# Interface mutations in a minibinder designed against a DUF3081 family protein

## The starting design

The starting design was a helical minibinder of 66 residues, modelled with its third helix lying against a DUF3081 family protein from Gammaproteobacteria. All structures and binding effects described here were computed, and none was measured.

Starting binder sequence: SMRDIYRALTREEAERKGLPLSPGEVEEVVNILAGLGASTEQNMLLVVFIQVRKIEERHEAAAANQ

Target sequence: MSLSQLNHDPKLDVMKALRVFNHVMDHGDKEGDVRHFMGLSASTDFDGYTMYLNSHHAKLTVFFHNKYQLEFAKAEELDEFYTLLDRVAEVM

Predicted starting complex, target first:
Amino acid sequence: MSLSQLNHDPKLDVMKALRVFNHVMDHGDKEGDVRHFMGLSASTDFDGYTMYLNSHHAKLTVFFHNKYQLEFAKAEELDEFYTLLDRVAEVM
Amino acid sequence: SMRDIYRALTREEAERKGLPLSPGEVEEVVNILAGLGASTEQNMLLVVFIQVRKIEERHEAAAANQ
Repeated sequence: MSLSQLNHDPKLDVMKALRVFNHVMDHGDKEGDVRHFMGLSASTDFDGYTMYLNSHHAKLTVFFHNKYQLEFAKAEELDEFYTLLDRVAEVM
Repeated sequence: SMRDIYRALTREEAERKGLPLSPGEVEEVVNILAGLGASTEQNMLLVVFIQVRKIEERHEAAAANQ
């Protein structure tokens, strides 16, 4: 499987993603250190400044210094991730 | 000041969660933000969301041991 990575995508609203992350962490079903909510999974790194927000096929990592990384195999999987973000944002 | 902004954001997040923070716990988050030099909304919220939750987890762990 080939992974694609992006450090900037105009379609990603990073502030929305942070709020969705926070909601998933608050309301998600706990599995170890990971929370699951409406098709998204949220967790943090031990460094205290890194968040992870994933669907089944796409991964978002947000780092300090306004940086992020998106990992996905194909464009449809990234579009699905954005749809899941929007669905969670609608119930917040 | 930036520290006043950090304090307000920290207290606002704690209040949203219904999580009472001691003044020392608030200053813990403020000091982390200050040490990092967090100056954008994105960086401040990233740190506040993670660090307030870590304090919440400490409260939960302490309650589970009583």

From binder helix 3, Leu45, Leu46, Val47, Phe49 and Ile50 covered a largely hydrophobic target surface that included Met15, Leu18, Tyr49, Met51, Val62 and Phe64. The beginning of this helix met the target loop carrying Phe64, His65 and Asn66, while helix 2 and the short loop after it added packing around target Tyr49 and Phe64. Binder helix 1 faced a polar edge formed by target Asn22 and Asp26. Each mutant was made from, and compared with, the best design so far, termed the parent.

## The hydrophobic centre and its flanks

Binder Phe49, in helix 3, rested against target Leu18 and Asn22. The Phe49Leu mutation decreased the predicted affinity for the target. Leucine reached the same residues, but the neighbouring binder side chains shifted: Leu45 gained contact with target Leu18 and Arg19, and Gln42 lost its packing against target Met15 and Leu18. The smaller, branched side chain probably filled this site less well than the flat aromatic ring.

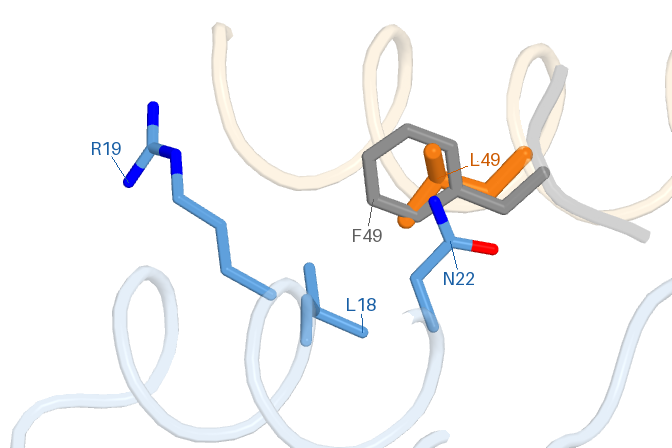
Binder Phe49Leu with target Leu18, Arg19 and Asn22, showing the old side chain in gray, the new one in orange and the target residues in blue. Only one of the repeated predictions is pictured each time, with dashes for its possible hydrogen bonds; the discussion ignores those that don't recur across predictions.

Binder Leu46, also in helix 3, lay among target Leu18, Tyr49, Met51 and Val62. When Leu46Ser was introduced, the modelled complex was weaker. Serine retained only Met51, and changes elsewhere, including a new hydrogen bond from binder Lys54 to the backbone of target Asp47, did not compensate. A short polar side chain presumably left this nonpolar hollow underfilled.

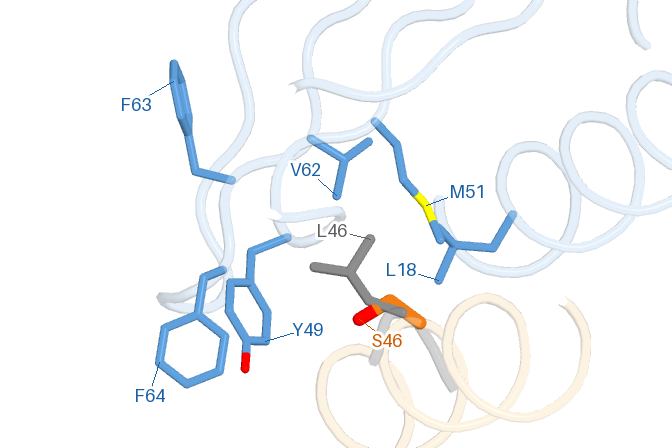
Binder Leu46Ser with target Leu18, Tyr49, Met51, Val62, Phe63 and Phe64.

Ile32Val removed a single carbon from a binder helix 2 residue that only grazed target Tyr49. This variant was predicted to engage the target far less strongly than the parent did. Valine nevertheless made fuller contact with Tyr49, and binder Leu46 gained target Phe64, so the contacts did not explain the loss. Altered packing within the binder was one possibility.

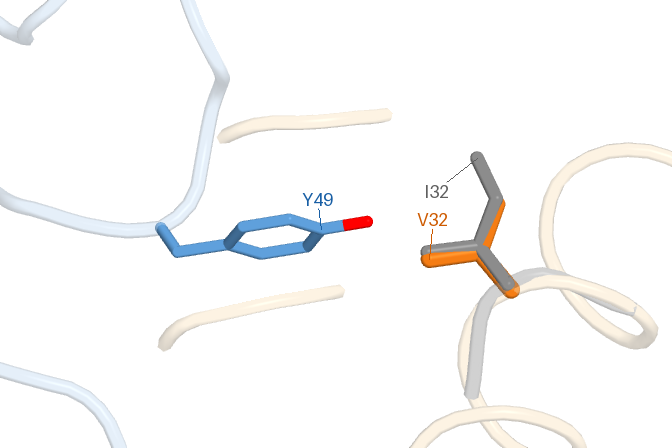
Binder Ile32Val beside target Tyr49.

In helix 1, binder Lys17 formed a salt bridge with target Asp26. Lys17His pushed predicted binding downward. Histidine, which is shorter and mostly uncharged at neutral pH, scarcely reached the aspartate. The missing salt bridge was not necessarily the cause, since the rigid ring might itself have been awkward to accommodate.

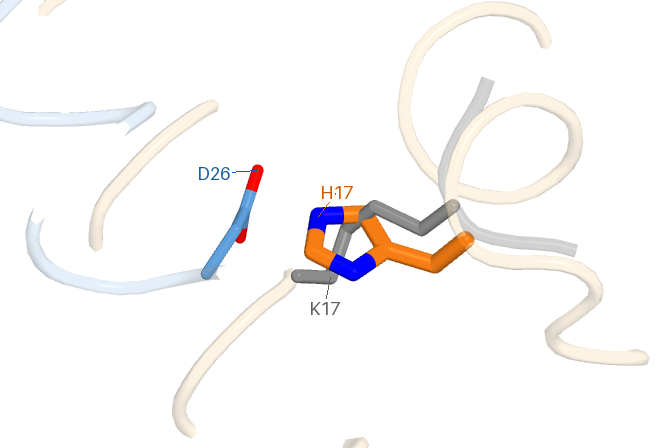
Binder Lys17His beside target Asp26.

Binder Leu36, in helix 2, leaned on the aromatic target residues Tyr49 and Phe64. With Leu36Ala, computed binding held about steady, and the parent was retained. Alanine still touched both residues, and binder Val47 gained contact with target Tyr49. The full leucine side chain therefore seemed dispensable, perhaps because Val47 could take over some of its packing.

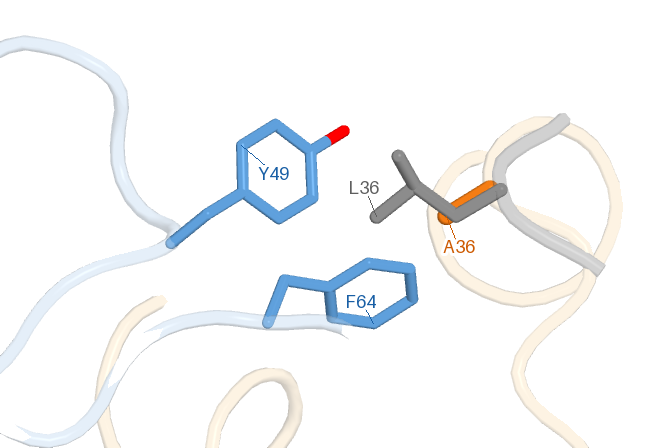
Binder Leu36Ala with target Tyr49 and Phe64.

Lys17Arg kept the positive charge of the binder helix 1 residue that paired with target Asp26. The change greatly decreased the binder's predicted affinity. Arginine still formed the salt bridge, leaving no evident explanation in the contacts. Its larger guanidinium group may have suited the surroundings poorly, and charge pairing alone was evidently not enough.

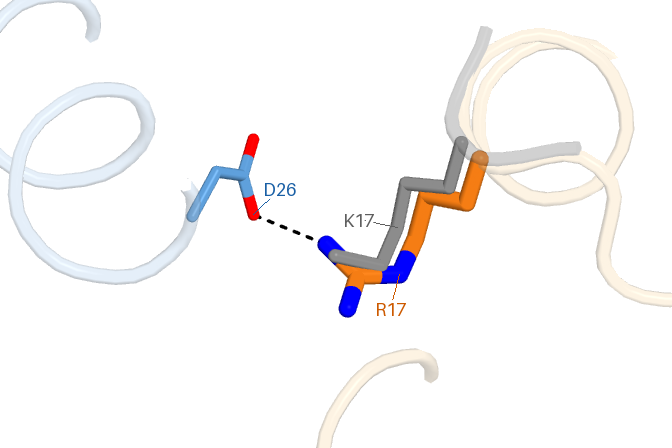
Binder Lys17Arg beside target Asp26.

## Helix 3 and the segment leading into it

Near the beginning of helix 3, binder Asn43 lay against target Phe64 and hydrogen-bonded to the backbone of target His65 and Asn66. On introduction of Asn43Arg, the complex was predicted to be weaker. Arginine stretched along these residues, but exchanged the original hydrogen bonds for one to the Phe64 backbone. Binder Leu46 also gained contact with target Phe64. A long hydrogen-bond donor was probably a poor substitute for a short side chain able to accept bonds from the loop.

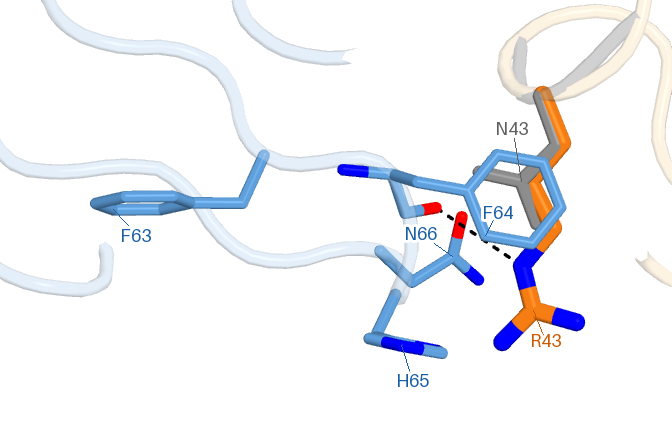
Binder Asn43Arg with target Phe63, Phe64, His65 and Asn66.

Binder Leu45, in helix 3, contacted target Met15. In the model, the Leu45Ile variant engaged the target less strongly than the parent did. The Met15 contact persisted, so the cause was not apparent at the interface. Isoleucine branches closer to the backbone and favors helices somewhat less than leucine, which may have contributed.

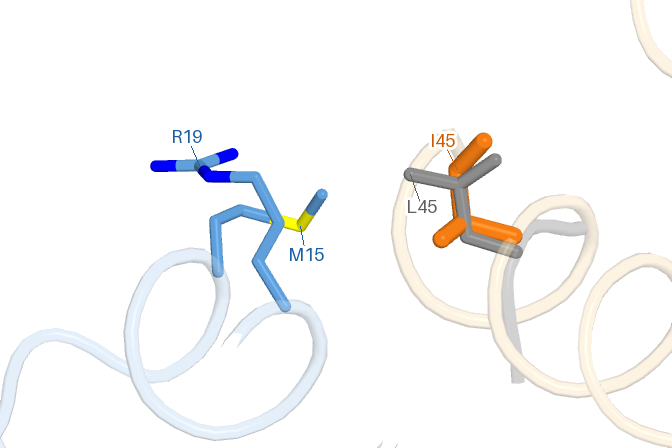
Binder Leu45Ile with target Met15 and Arg19.

Phe49Asn placed a small amide in binder helix 3, where the phenyl ring had covered target Leu18 and Asn22. The mutation drove predicted binding sharply downward. The mutant could not be placed reliably on the target, so no new contacts could be assigned. Removing a large nonpolar surface from the main binding helix was the likely cause.

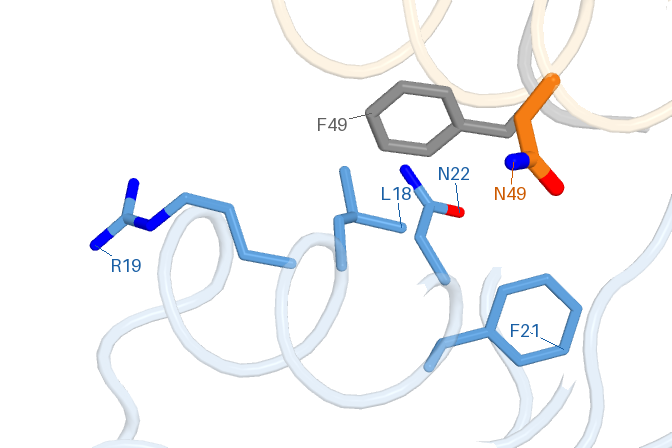
Binder Phe49Asn with target Leu18, Arg19, Phe21 and Asn22.

In binder helix 2, Leu36Phe put an aromatic ring where leucine had met target Tyr49 and Phe64. With this mutation, modelled binding weakened. Phenylalanine kept both partners, but binder Gln42 lost contact with target Met15. Because alanine had been tolerated here, the result suggested limited room, with added bulk slightly disturbing how helix 3 sat.

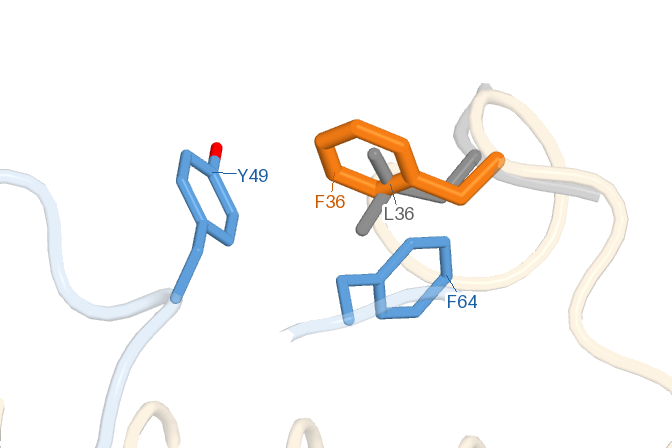
Binder Leu36Phe with target Tyr49 and Phe64.

Binder Ala38, in the loop between helices 2 and 3, sat against target Phe64. The Ala38Leu change greatly decreased the computed affinity. Leucine made no consistent contact with the target, although binder Val47 picked up target Tyr49. The space beside Phe64 apparently suited a methyl group, and the larger side chain may have been forced away from it.

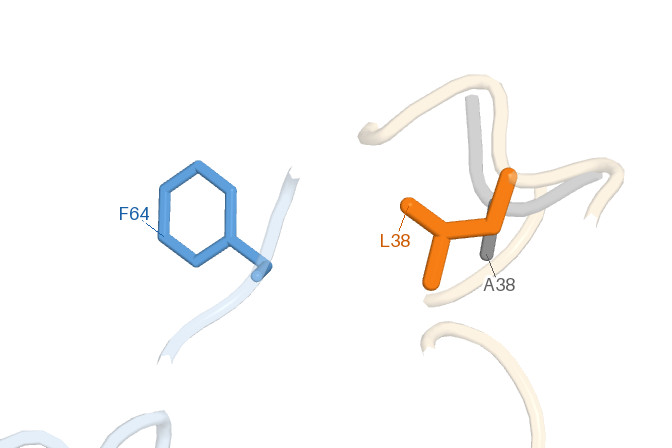
Binder Ala38Leu beside target Phe64.

## Contacts with the target's helical face and Phe64

Lys17Leu removed the charge through which this binder helix 1 residue formed a salt bridge with target Asp26. When it was introduced, the predicted strength of the complex was essentially no different, and the parent was kept. Leucine made only glancing contact with Asp26. The salt bridge thus appeared dispensable, and the results with histidine and arginine more likely reflected side-chain shape or local fit than charge.

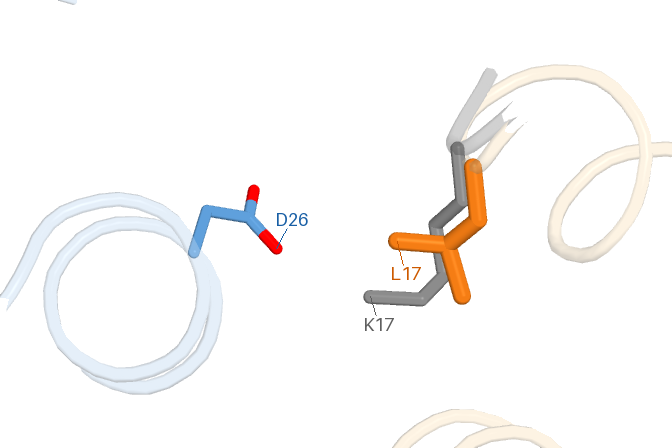
Binder Lys17Leu beside target Asp26.

Phe49Thr substituted a small, branched alcohol for the binder helix 3 ring that adjoined target Leu18 and Asn22. The variant was predicted to engage the target much less strongly than the parent did. Threonine touched target Phe21 and Asn22, but neither it nor binder Leu46 kept contact with target Leu18. Taken together, the mutations at this position implied a need for both size and hydrophobicity, as leucine had cost less than either small polar residue.

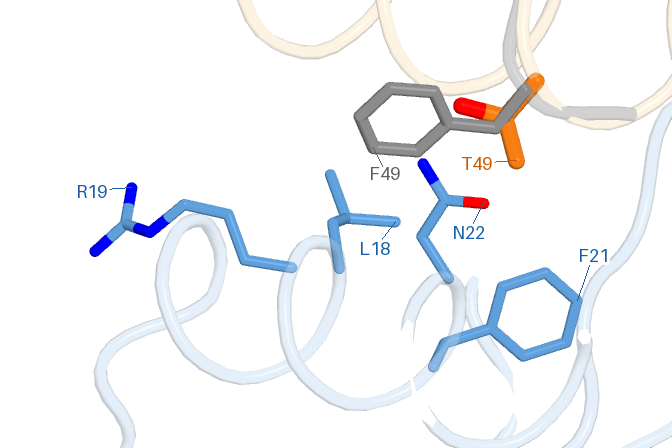
Binder Phe49Thr with target Leu18, Arg19, Phe21 and Asn22.

Early in helix 3, binder Gln42 touched target Val14, Met15, Leu18 and Asn66. Gln42Ile pushed predicted binding upward, and this mutant became the parent. Isoleucine packed only against Val14, so the gain did not come from reaching more residues. A compact hydrocarbon probably suited this mostly nonpolar patch better than a flexible amide, which must give up favorable interactions with water when buried.

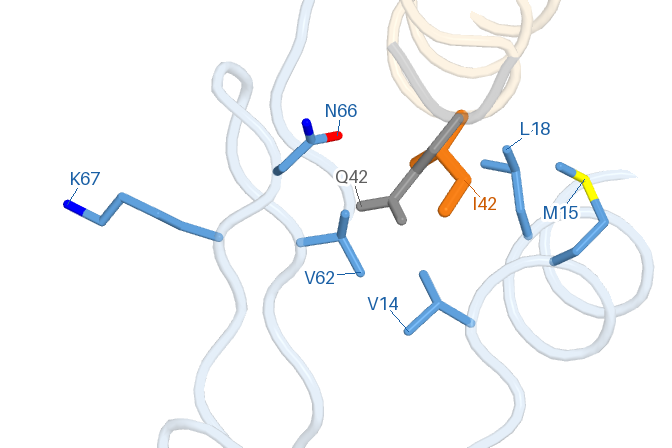
Binder Gln42Ile with target Val14, Met15, Leu18, Val62, Asn66 and Lys67.

In the parent now carrying Ile42, Ala38Val enlarged the binder loop residue that abutted target Phe64. With this change, computed binding weakened. Valine stayed on Phe64, but contacts were redistributed along helix 3. Binder Ile42, Leu46 and Val47 gained target Leu18, Phe64 and Tyr49, respectively, whereas binder Leu46 lost target Leu18 and binder Ile50 lost target Gly48 and Thr50. As with leucine, crowding in the loop was a plausible explanation.

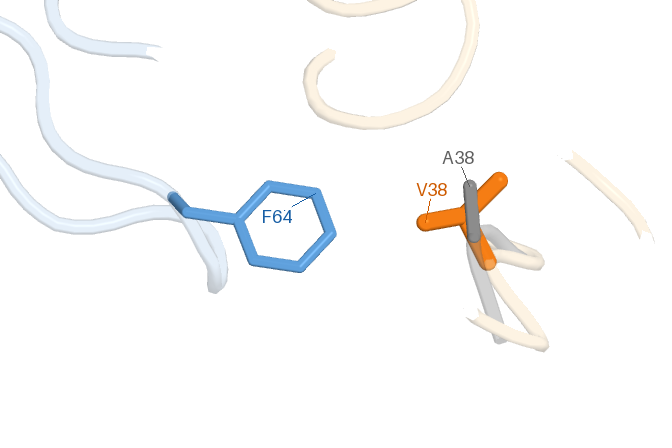
Binder Ala38Val beside target Phe64.

## The polar margins

Binder Glu13, in helix 1, hydrogen-bonded to target Asn22 while lying near the like charge of target Asp26. The Glu13Gly mutation sharply decreased the predicted affinity. Glycine had no stable target contact, the salt bridge from binder Arg16 to target Asp26 disappeared, and binder Leu45 left target Met15. A hydrogen bond appeared between binder Lys54 and the backbone of target Phe46. Any relief of repulsion was probably outweighed by the lost interactions and by the tendency of glycine to loosen helices.

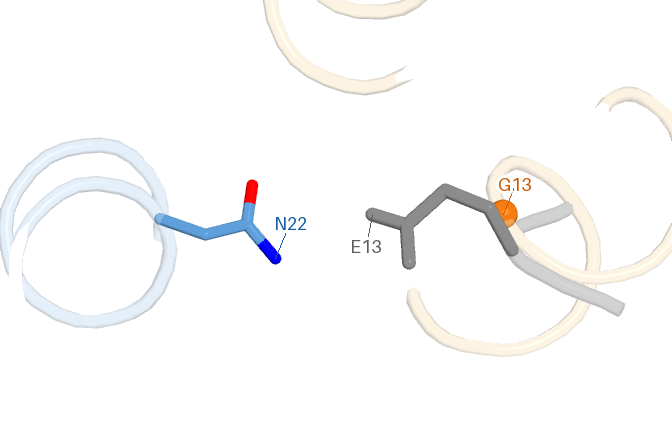
Binder Glu13Gly beside target Asn22.

Binder Arg53, in helix 3, lay against target Met25, hydrogen-bonded to its backbone and formed a salt bridge with target Asp26, but was also close to the positive charge of target Arg35. When Arg53Gln was introduced, the modelled complex was about as tight as before, and the mutation was not carried forward. Glutamine kept only the packing against Met25. The lost polar interactions may have been worth little, or were offset by reduced repulsion.

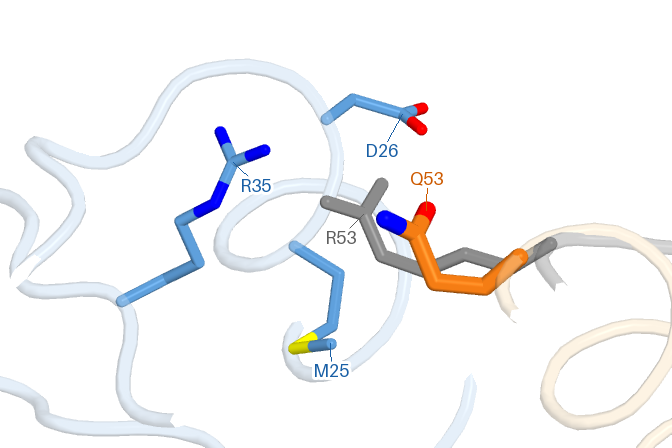
Binder Arg53Gln with target Met25, Asp26 and Arg35.

Asn43Asp added a negative charge, with little change in shape, to the binder helix 3 residue that touched target Phe64 and bonded to the backbone of target His65 and Asn66. This variant was predicted to engage the target more strongly than the parent did, and replaced it. Aspartate preserved those interactions and added packing against target His65, while binder Ile42 gained target Asn66. A carboxylate is a strong acceptor for backbone NH groups and probably held the loop more firmly, consistent with the opposite effect of arginine. Negative charge near the amino terminus of helix 3 may also have stabilized that helix.

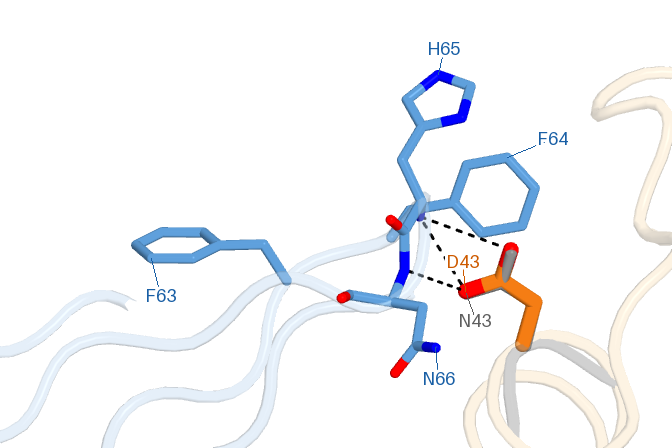
Binder Asn43Asp with target Phe63, Phe64, His65 and Asn66.

## The resulting interface

The best design overall was Gln42Ile+Asn43Asp. It was predicted to bind far better than the starting design, and its interface was modelled with confidence.

Final binder sequence: SMRDIYRALTREEAERKGLPLSPGEVEEVVNILAGLGASTEIDMLLVVFIQVRKIEERHEAAAANQ

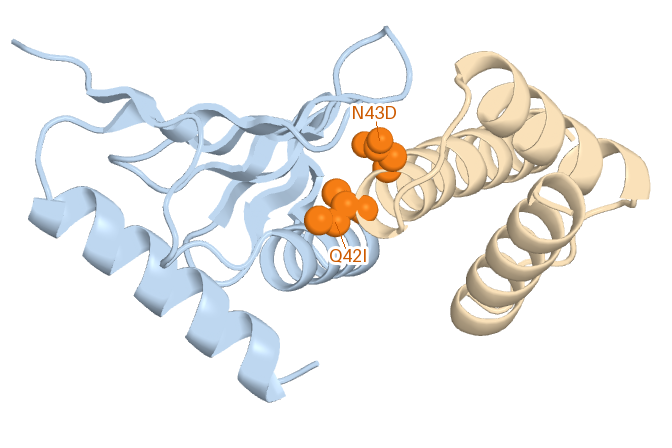
The whole final complex, with the target in pale blue, the binder in pale orange and the Gln42Ile+Asn43Asp side chains as orange spheres.

For this target, the predictions favored a binder helix with large hydrophobic side chains at its centre: Leu46 among target Leu18, Tyr49, Met51 and Val62, and the aromatic Phe49 over target Leu18 and Asn22. At the beginning of that helix, they favored a nonpolar Ile42 against target Val14 and a short hydrogen-bond acceptor, Asp43, at the backbone of target His65 and Asn66. Room near target Phe64 appeared limited, so that alanine did best at binder position 38, and either leucine or alanine served at position 36. At the polar edge, binder Glu13 opposite target Asn22 was strongly preferred to glycine, whereas the salt bridge to target Asp26 from either binder Lys17 or Arg53 could be given up individually.

Within the binder, the predictions disfavored smaller or polar residues at positions 46 and 49, added bulk at 36 and 38, arginine at 43, and histidine or arginine at 17. They also argued against assuming that conservative mutations are harmless, because Ile32Val, Leu45Ile and Lys17Arg each kept their target contacts yet lowered predicted binding.